Side-chain recognition between a helical minibinder and HmrR

The target is HmrR, a helix-turn-helix transcriptional regulator from Mycobacteriales.

Target sequence: MAELLISELSRRSGVPATTLRYYEQVGVLPAARSHSGYRLYDEHAEQRLRLISAAKRLQMPLLEIVELLTVWEEDACRSVRSHLRPALDARIAEAATGIAALTRLHTELIAARERLDSLPDRDDRCNPRCTVLLEPVTVQGPDSAKTDRPIA

The binder is a helical protein of 64 residues, with the starting sequence: SEARRFLRENKDWFLELFQAYERRGNEKNMRRVLDFVRRNGGDEEFYDLLLRRFRRFLRRKRRQ

The predicted pose of the binder on its target:
């Protein structure tokens, strides 16, 4: 089984060597020691680091990452999966909230652009109606303010 | 230093890690976190917080 120095693990994982030292110092990523005192990492360390990196990409809270690592090392695969499932569900729900917010923004921007395009170009300075482009368009009334209304 | 900045930017991470070790009864790694914070912190309040939790953990362990 190959043993890696910190520089090689850093290169393979893309994680800075300074971060790997901090992980080792606090017990997140244990390392063996060479006769000369250098940190040595094995296949388990690389797999553990890949799990940490994946969980961070999914924006898992650190407490959940630590619990996942503990289960990873001590329990059967079904136990790992049962811990991971609710964590993923929570991340999916948060992502869905973000998508909904961006979808609303996208719709509002389109409506604002349509309001802008519906007004004639003017040669004088902007008046108070120019700010109306930022107000939402109601979709319920056929006689909404955008068609026949005088300056409000 | 680089270690001090890493600690400052990730204090919530270190607190959560310490608490996870506490729940698992992992005294060795609790000491590792304390030592890291002591060596690299400029924030004695945070170190004192962790140290108080550690002392409480040790008292509970002695009663068992």

The site on HmrR has two parts. One runs along a helix bearing T18, R21, Y22, Y23, E24, Q25 and V26 into a loop at G27 and V28. The other begins with the loop residue P61 and continues through the helical residues L62, L63, V66, E67 and T70.

All structures and binding outcomes described here are computed predictions, not measurements. Each variant is made from the best design so far, called the reference, and compared with it. The starting design is the first reference, and it has no reliable placement on the target.

The first variant, R24Y+R32V+V33W, replaces an arginine in binder helix 1 and an arginine and a valine in helix 2, none of which has a known target partner. It ranks worse and is set aside. The binder remains without a dependable pose, so contacts cannot explain the decline.

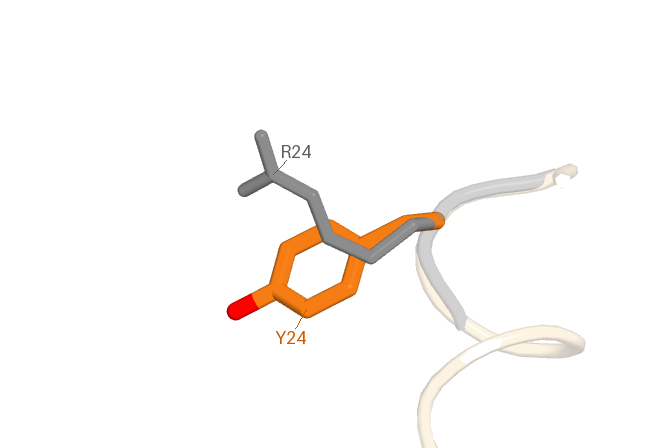
R24Y, with the old binder laid onto the new pose and no target residue near enough to draw; close-ups show the old side chain in gray, the new in orange and target residues in blue. Each close-up shows one of several predicted models, with close polar atoms joined by dashes; the discussion ignores those that don't recur across predictions.

R32K exchanges one positive side chain for another in helix 2, where the arginine has no established contact. Predicted binding is about the same, and the reference stays. Placement is still uncertain. Lysine preserves the charge and much of the reach of arginine, which may be why little changes.

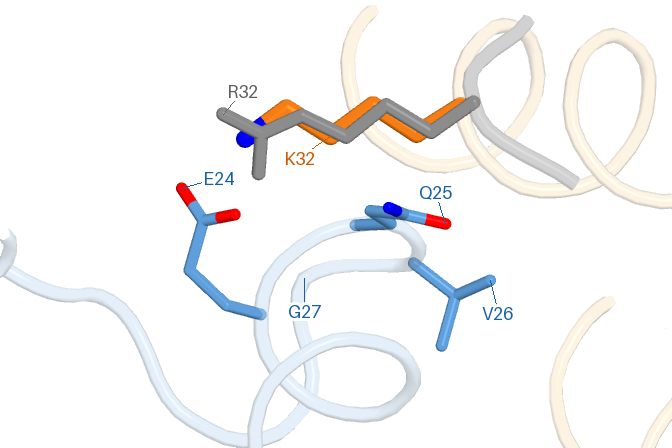
R32K, with target residues E24, Q25, V26 and G27.

N29P puts proline into helix 2 in place of an asparagine whose partners are likewise undefined. The predicted effect is negative, and the edit is dropped. No trustworthy pose emerges. Proline lacks a backbone NH and can disturb a helix, a possible but unconfirmed cause.

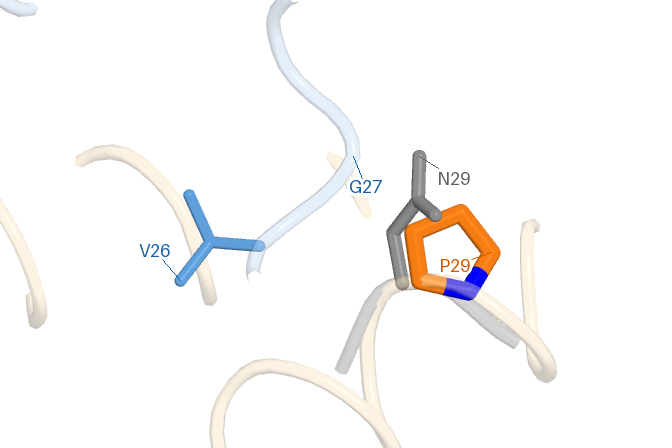
N29P, with target residues V26 and G27.

E2Q+F14M+Y21V removes a negative charge and two aromatic rings from helix 1, all without assigned contacts. This variant is predicted to bind more weakly and is not kept. It too fails to settle on the target, leaving the responsible edit unidentified.

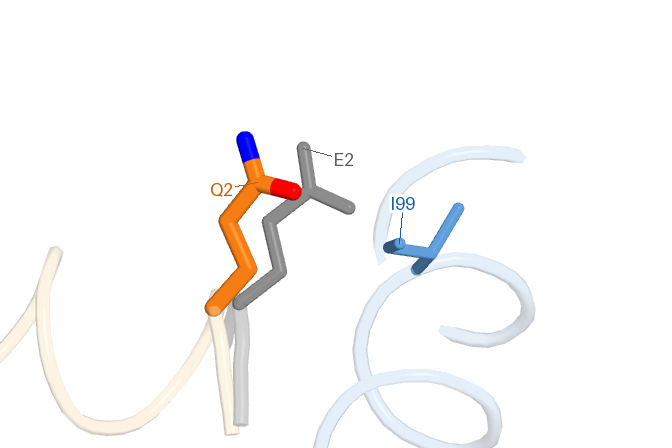
E2Q, with the old binder laid onto the new pose and target residue I99 drawn.

W13F+R23K+F36Y makes conservative exchanges at positions 13 and 23 in helix 1 and 36 in helix 2, again with no old contacts to consult. The combination ranks worse, so the starting design stands. Each side chain keeps its broad chemical class, but the pose remains too uncertain to show what goes amiss.

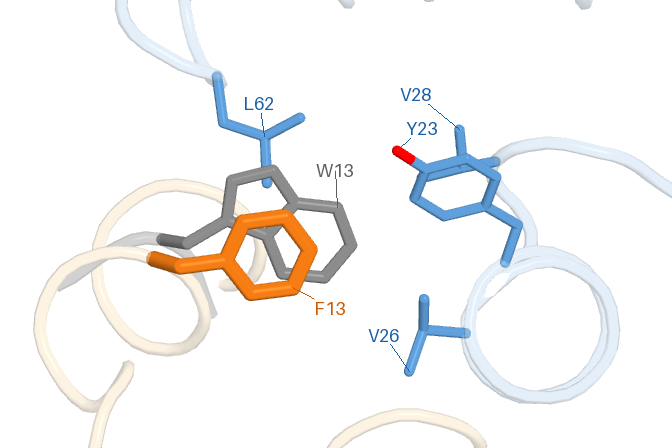
W13F, with target residues Y23, V26, V28 and L62.

F14Q+L17N+R24I turns two hydrophobic residues of helix 1 polar and makes a charged one hydrophobic. None has a known partner on HmrR. Predicted binding is weaker, and the variant is discarded. There is still no secure pose. Losing the nonpolar surface of F14 and L17 could be costly, and might mask whatever isoleucine contributes.

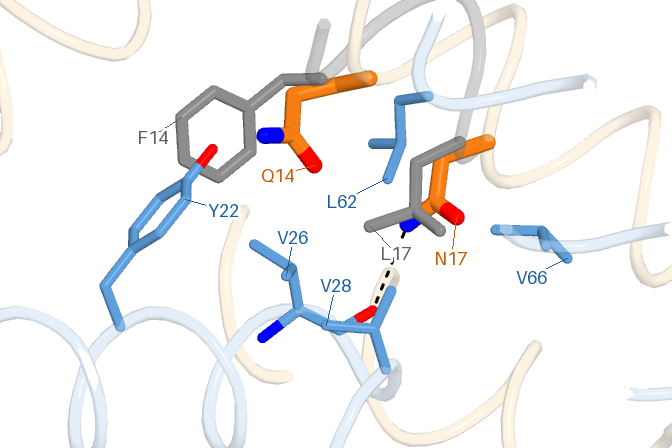
L17N and F14Q, with target residues Y22, V26, V28, L62 and V66.

F14I+R23K+R39K trades a ring in helix 1 for a branched chain and swaps an arginine for lysine in each of helices 1 and 2. The old residues have no defined contacts. The variant is predicted to bind worse and is not carried forward. With its position unresolved, no structural reason can be given.

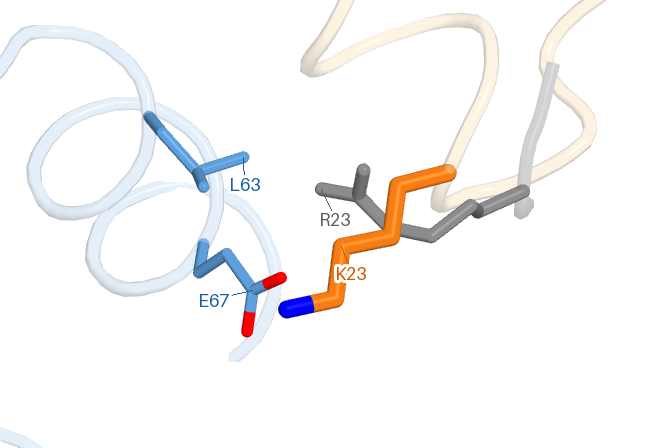
R23K, with target residues L63 and E67.

R24V replaces the long, charged arginine in helix 1, which has no established partner, with a short hydrophobic side chain. It is predicted to bind far more tightly and becomes the reference. The binder now takes a well-defined pose, with V24 resting against target V66 and E67.

A compact nonpolar group probably fits against V66 and the hydrocarbon portion of E67, letting the helix lie close to the target. The earlier tyrosine and isoleucine at this position came with other edits, so their own merits are unknown.

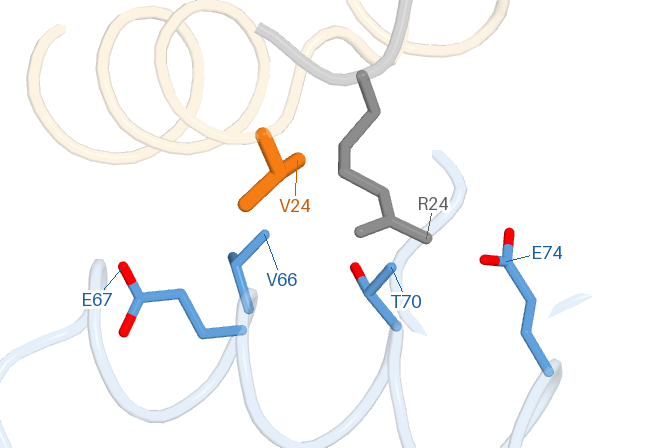
R24V, with target residues V66, E67, T70 and E74.

A20N enlarges a helix 1 alanine that sits against target L63 and V66, and gives it a polar amide. The variant ranks far worse, and the reference keeps alanine. N20 still touches both residues, but its neighbors suffer: binder L17 loses target L62, binder R23 loses L63, and binder Y21 loses its hydrogen bond to the V28 backbone. The larger, polar group seems to push the helix away from a close hydrophobic fit.

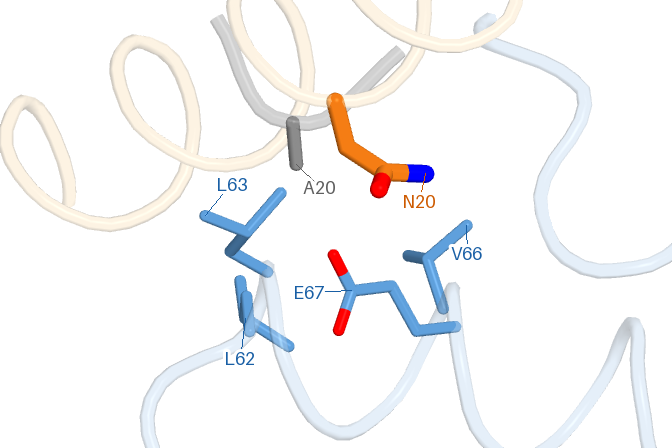
A20N, with target residues L62, L63, V66 and E67.

V24K places a positive charge where the binder's valine meets target V66 and E67. The predicted effect is strongly negative, and valine is retained. The binder no longer has a reliable pose. A salt bridge to E67 might look attractive, but lysine and the original arginine both fare poorly, suggesting that a long, charged chain does not suit the space beside V66.

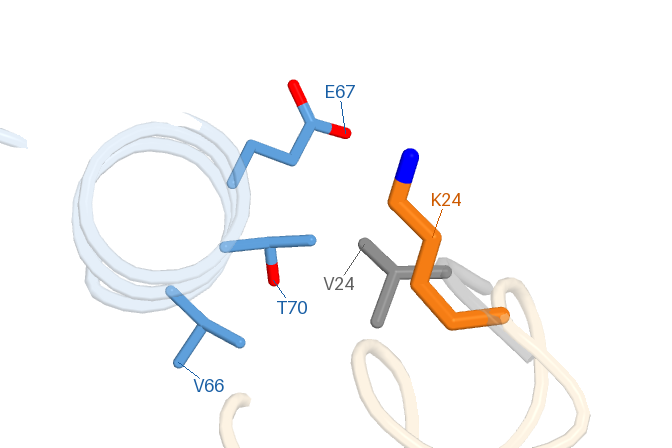
V24K, with target residues V66, E67 and T70.

D12P introduces proline into helix 1 at an aspartate that makes no persistent contact with the target. Predicted binding is essentially unchanged, and the edit is not adopted. P12 also stays clear of HmrR. The position apparently tolerates both the loss of charge and a more constrained backbone.

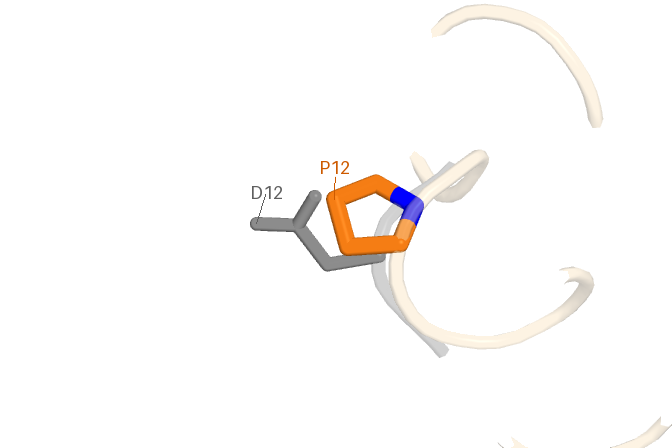
D12P, with no target residue near enough to draw.

E2N+E16Y+V33T edits both contacting helices. In helix 1, binder E2 grazes target T18 and Y22, while E16 lies against L62 and hydrogen bonds to its backbone. In helix 2, V33 touches target V26. Predicted binding is much weaker, and the reference is unchanged.

The defined pose disappears. Tyrosine may be unable to reproduce the glutamate's hydrogen bond, and threonine brings a hydroxyl to a nonpolar contact, but these effects cannot be separated from each other or from E2N.

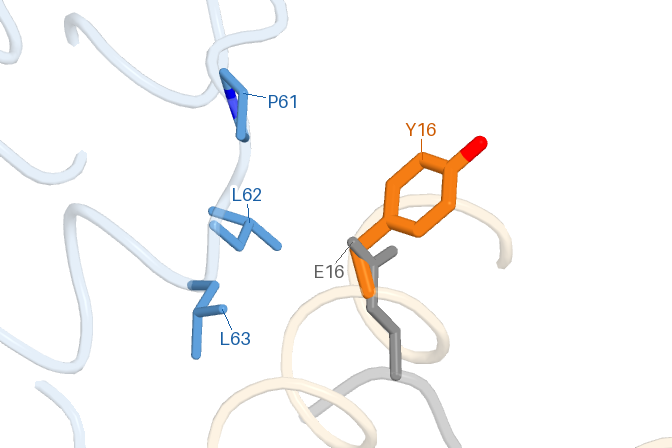
E16Y, with target residues P61, L62 and L63.

R63A trims an arginine in binder helix 3 that has no lasting contact with HmrR. The variant ranks about level with the reference, which remains in place. Alanine makes no steady contact either, consistent with this position lying outside the interface.

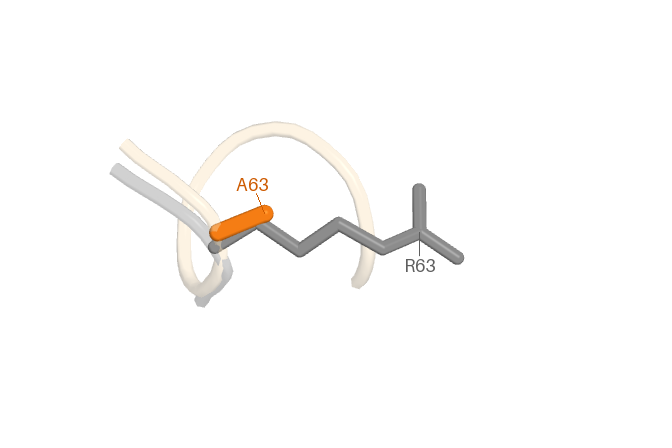
R63A, with no target residue near enough to draw.

F6L+E16R+R23E shrinks one side chain and reverses two charges in helix 1. Binder F6 contacts target Y22, E16 holds L62 through packing and a backbone hydrogen bond, and R23 lies against L63. The variant is predicted to bind worse and is left behind.

L6 and E23 keep their partners, but R16 only brushes L62 and the hydrogen bond is gone. A carboxylate can accept a bond from a backbone NH, whereas the arginine side chain cannot. That loss is a plausible cause, although the other edits may share in it.

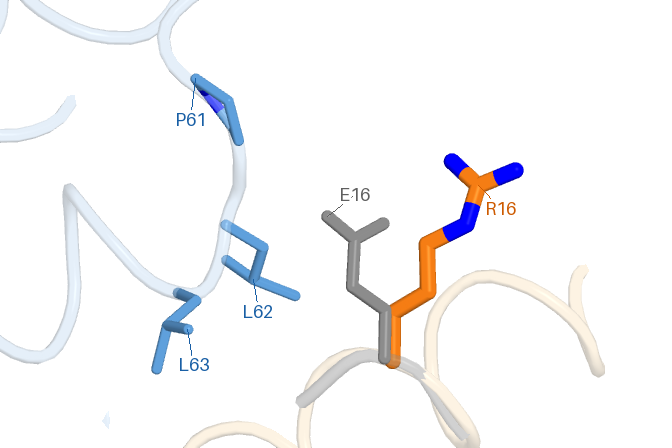
E16R, with target residues P61, L62 and L63.

F6L+R23Q+F36V again changes the helix 1 residues that meet target Y22 and L63, and also shortens a helix 2 phenylalanine that spans Y22, Q25 and V26. It ranks much worse and is not retained.

L6 and Q23 preserve their contacts, but V36 reaches only Q25. Binder F14 gains a contact with Y22, while W13 loses V26. Removing the ring at 36 probably leaves this hydrophobic patch poorly covered, though no variant tests that edit alone.

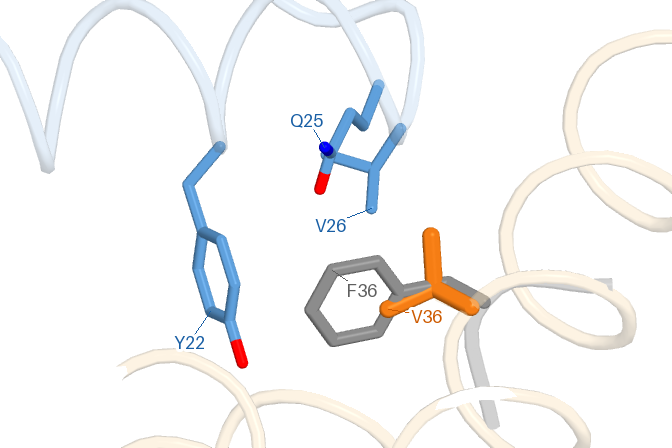
F36V, with target residues Y22, Q25 and V26.

E2R+E16D+V33Q alters the binder glutamate that skims target T18 and Y22, the glutamate bonded to the L62 backbone, and the valine against V26. Predicted binding is far weaker, so the reference holds.

No dependable pose survives. Aspartate keeps the charge at 16 but may be too short for the hydrogen bond. Glutamine makes position 33 polar, and arginine at 2 could be repelled by target R21. Any of these might contribute.

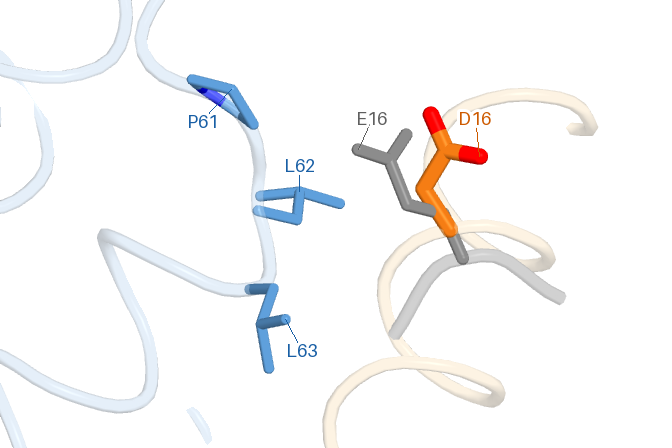
E16D, with target residues P61, L62 and L63.

F6I+R23K+R32K changes the helix 1 residues touching target Y22 and L63, together with the helix 2 arginine that lies over V26 and G27. The variant is predicted to bind better and becomes the reference.

I6 keeps Y22, K23 keeps L63, and K32 retains V26 while giving up G27. Elsewhere, binder W13 gains a contact with Y22, and F14 now reaches Y22 and V26. A smaller residue at 6 may let these rings settle closer, but leucine there appeared in two poorer variants, so size alone does not ensure a gain. R32K was neutral and R23K occurred in poorer combinations before the binder had a defined pose. The credit belongs to the three edits together.

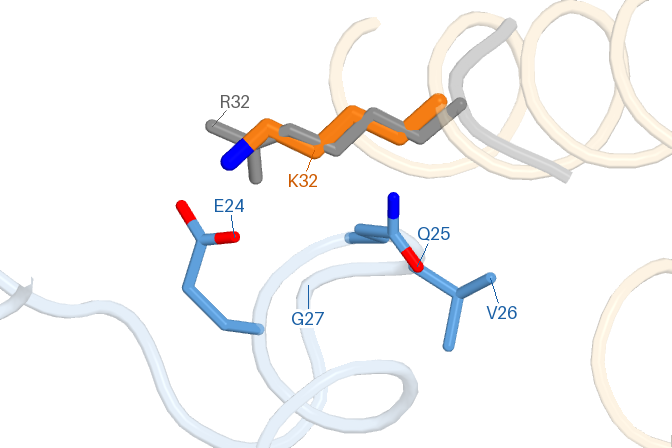
R32K, with target residues E24, Q25, V26 and G27.

The best design overall carries F6I+R23K+R24V+R32K. It ranks far better than the start and has a confidently predicted interface.

Its sequence is: SEARRILRENKDWFLELFQAYEKVGNEKNMRKVLDFVRRNGGDEEFYDLLLRRFRRFLRRKRRQ

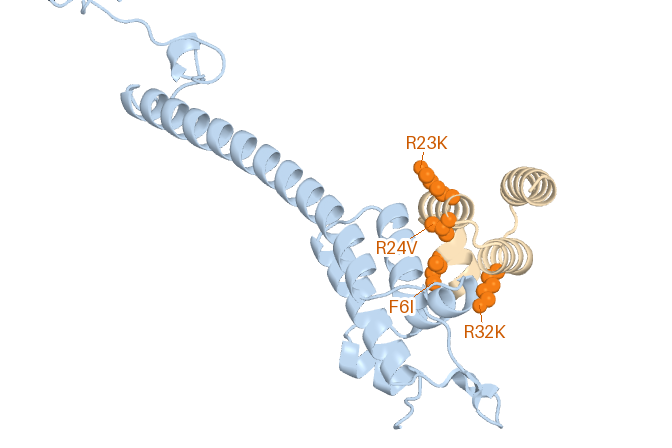
The whole final complex, with the target pale blue, the binder pale orange and side chains that differ from the start shown as orange spheres.

On this target, the predictions favor a close, largely hydrophobic fit across both parts of the site. The clearest evidence concerns binder positions 20 and 24, facing target L63, V66 and E67. Small nonpolar side chains, alanine and valine respectively, are preferred there. Asparagine at 20 and lysine or arginine at 24 are to be avoided.

Around target Y22 and V26, the favored design uses the aromatic residues W13, F14 and F36, supported by the aliphatic I6, L17 and V33. W13 and L17 also reach L62, linking the two parts of the site, while K23 and K32 lie against L63 and V26. Shrinking the rings or making L17 or V33 polar looks unfavorable, although that evidence comes from combined edits.

The polar contacts in the model are mostly to the target backbone: binder E16 to L62, Y21 to V26 and V28, and N29 to G27. Binder E2 adds a salt bridge with R21. The predictions favor keeping these groups, particularly a full-length glutamate at 16, since every variant replacing it ranks worse, albeit alongside other edits. Binder positions 12 and 63 make no steady contact and appear to offer room for change.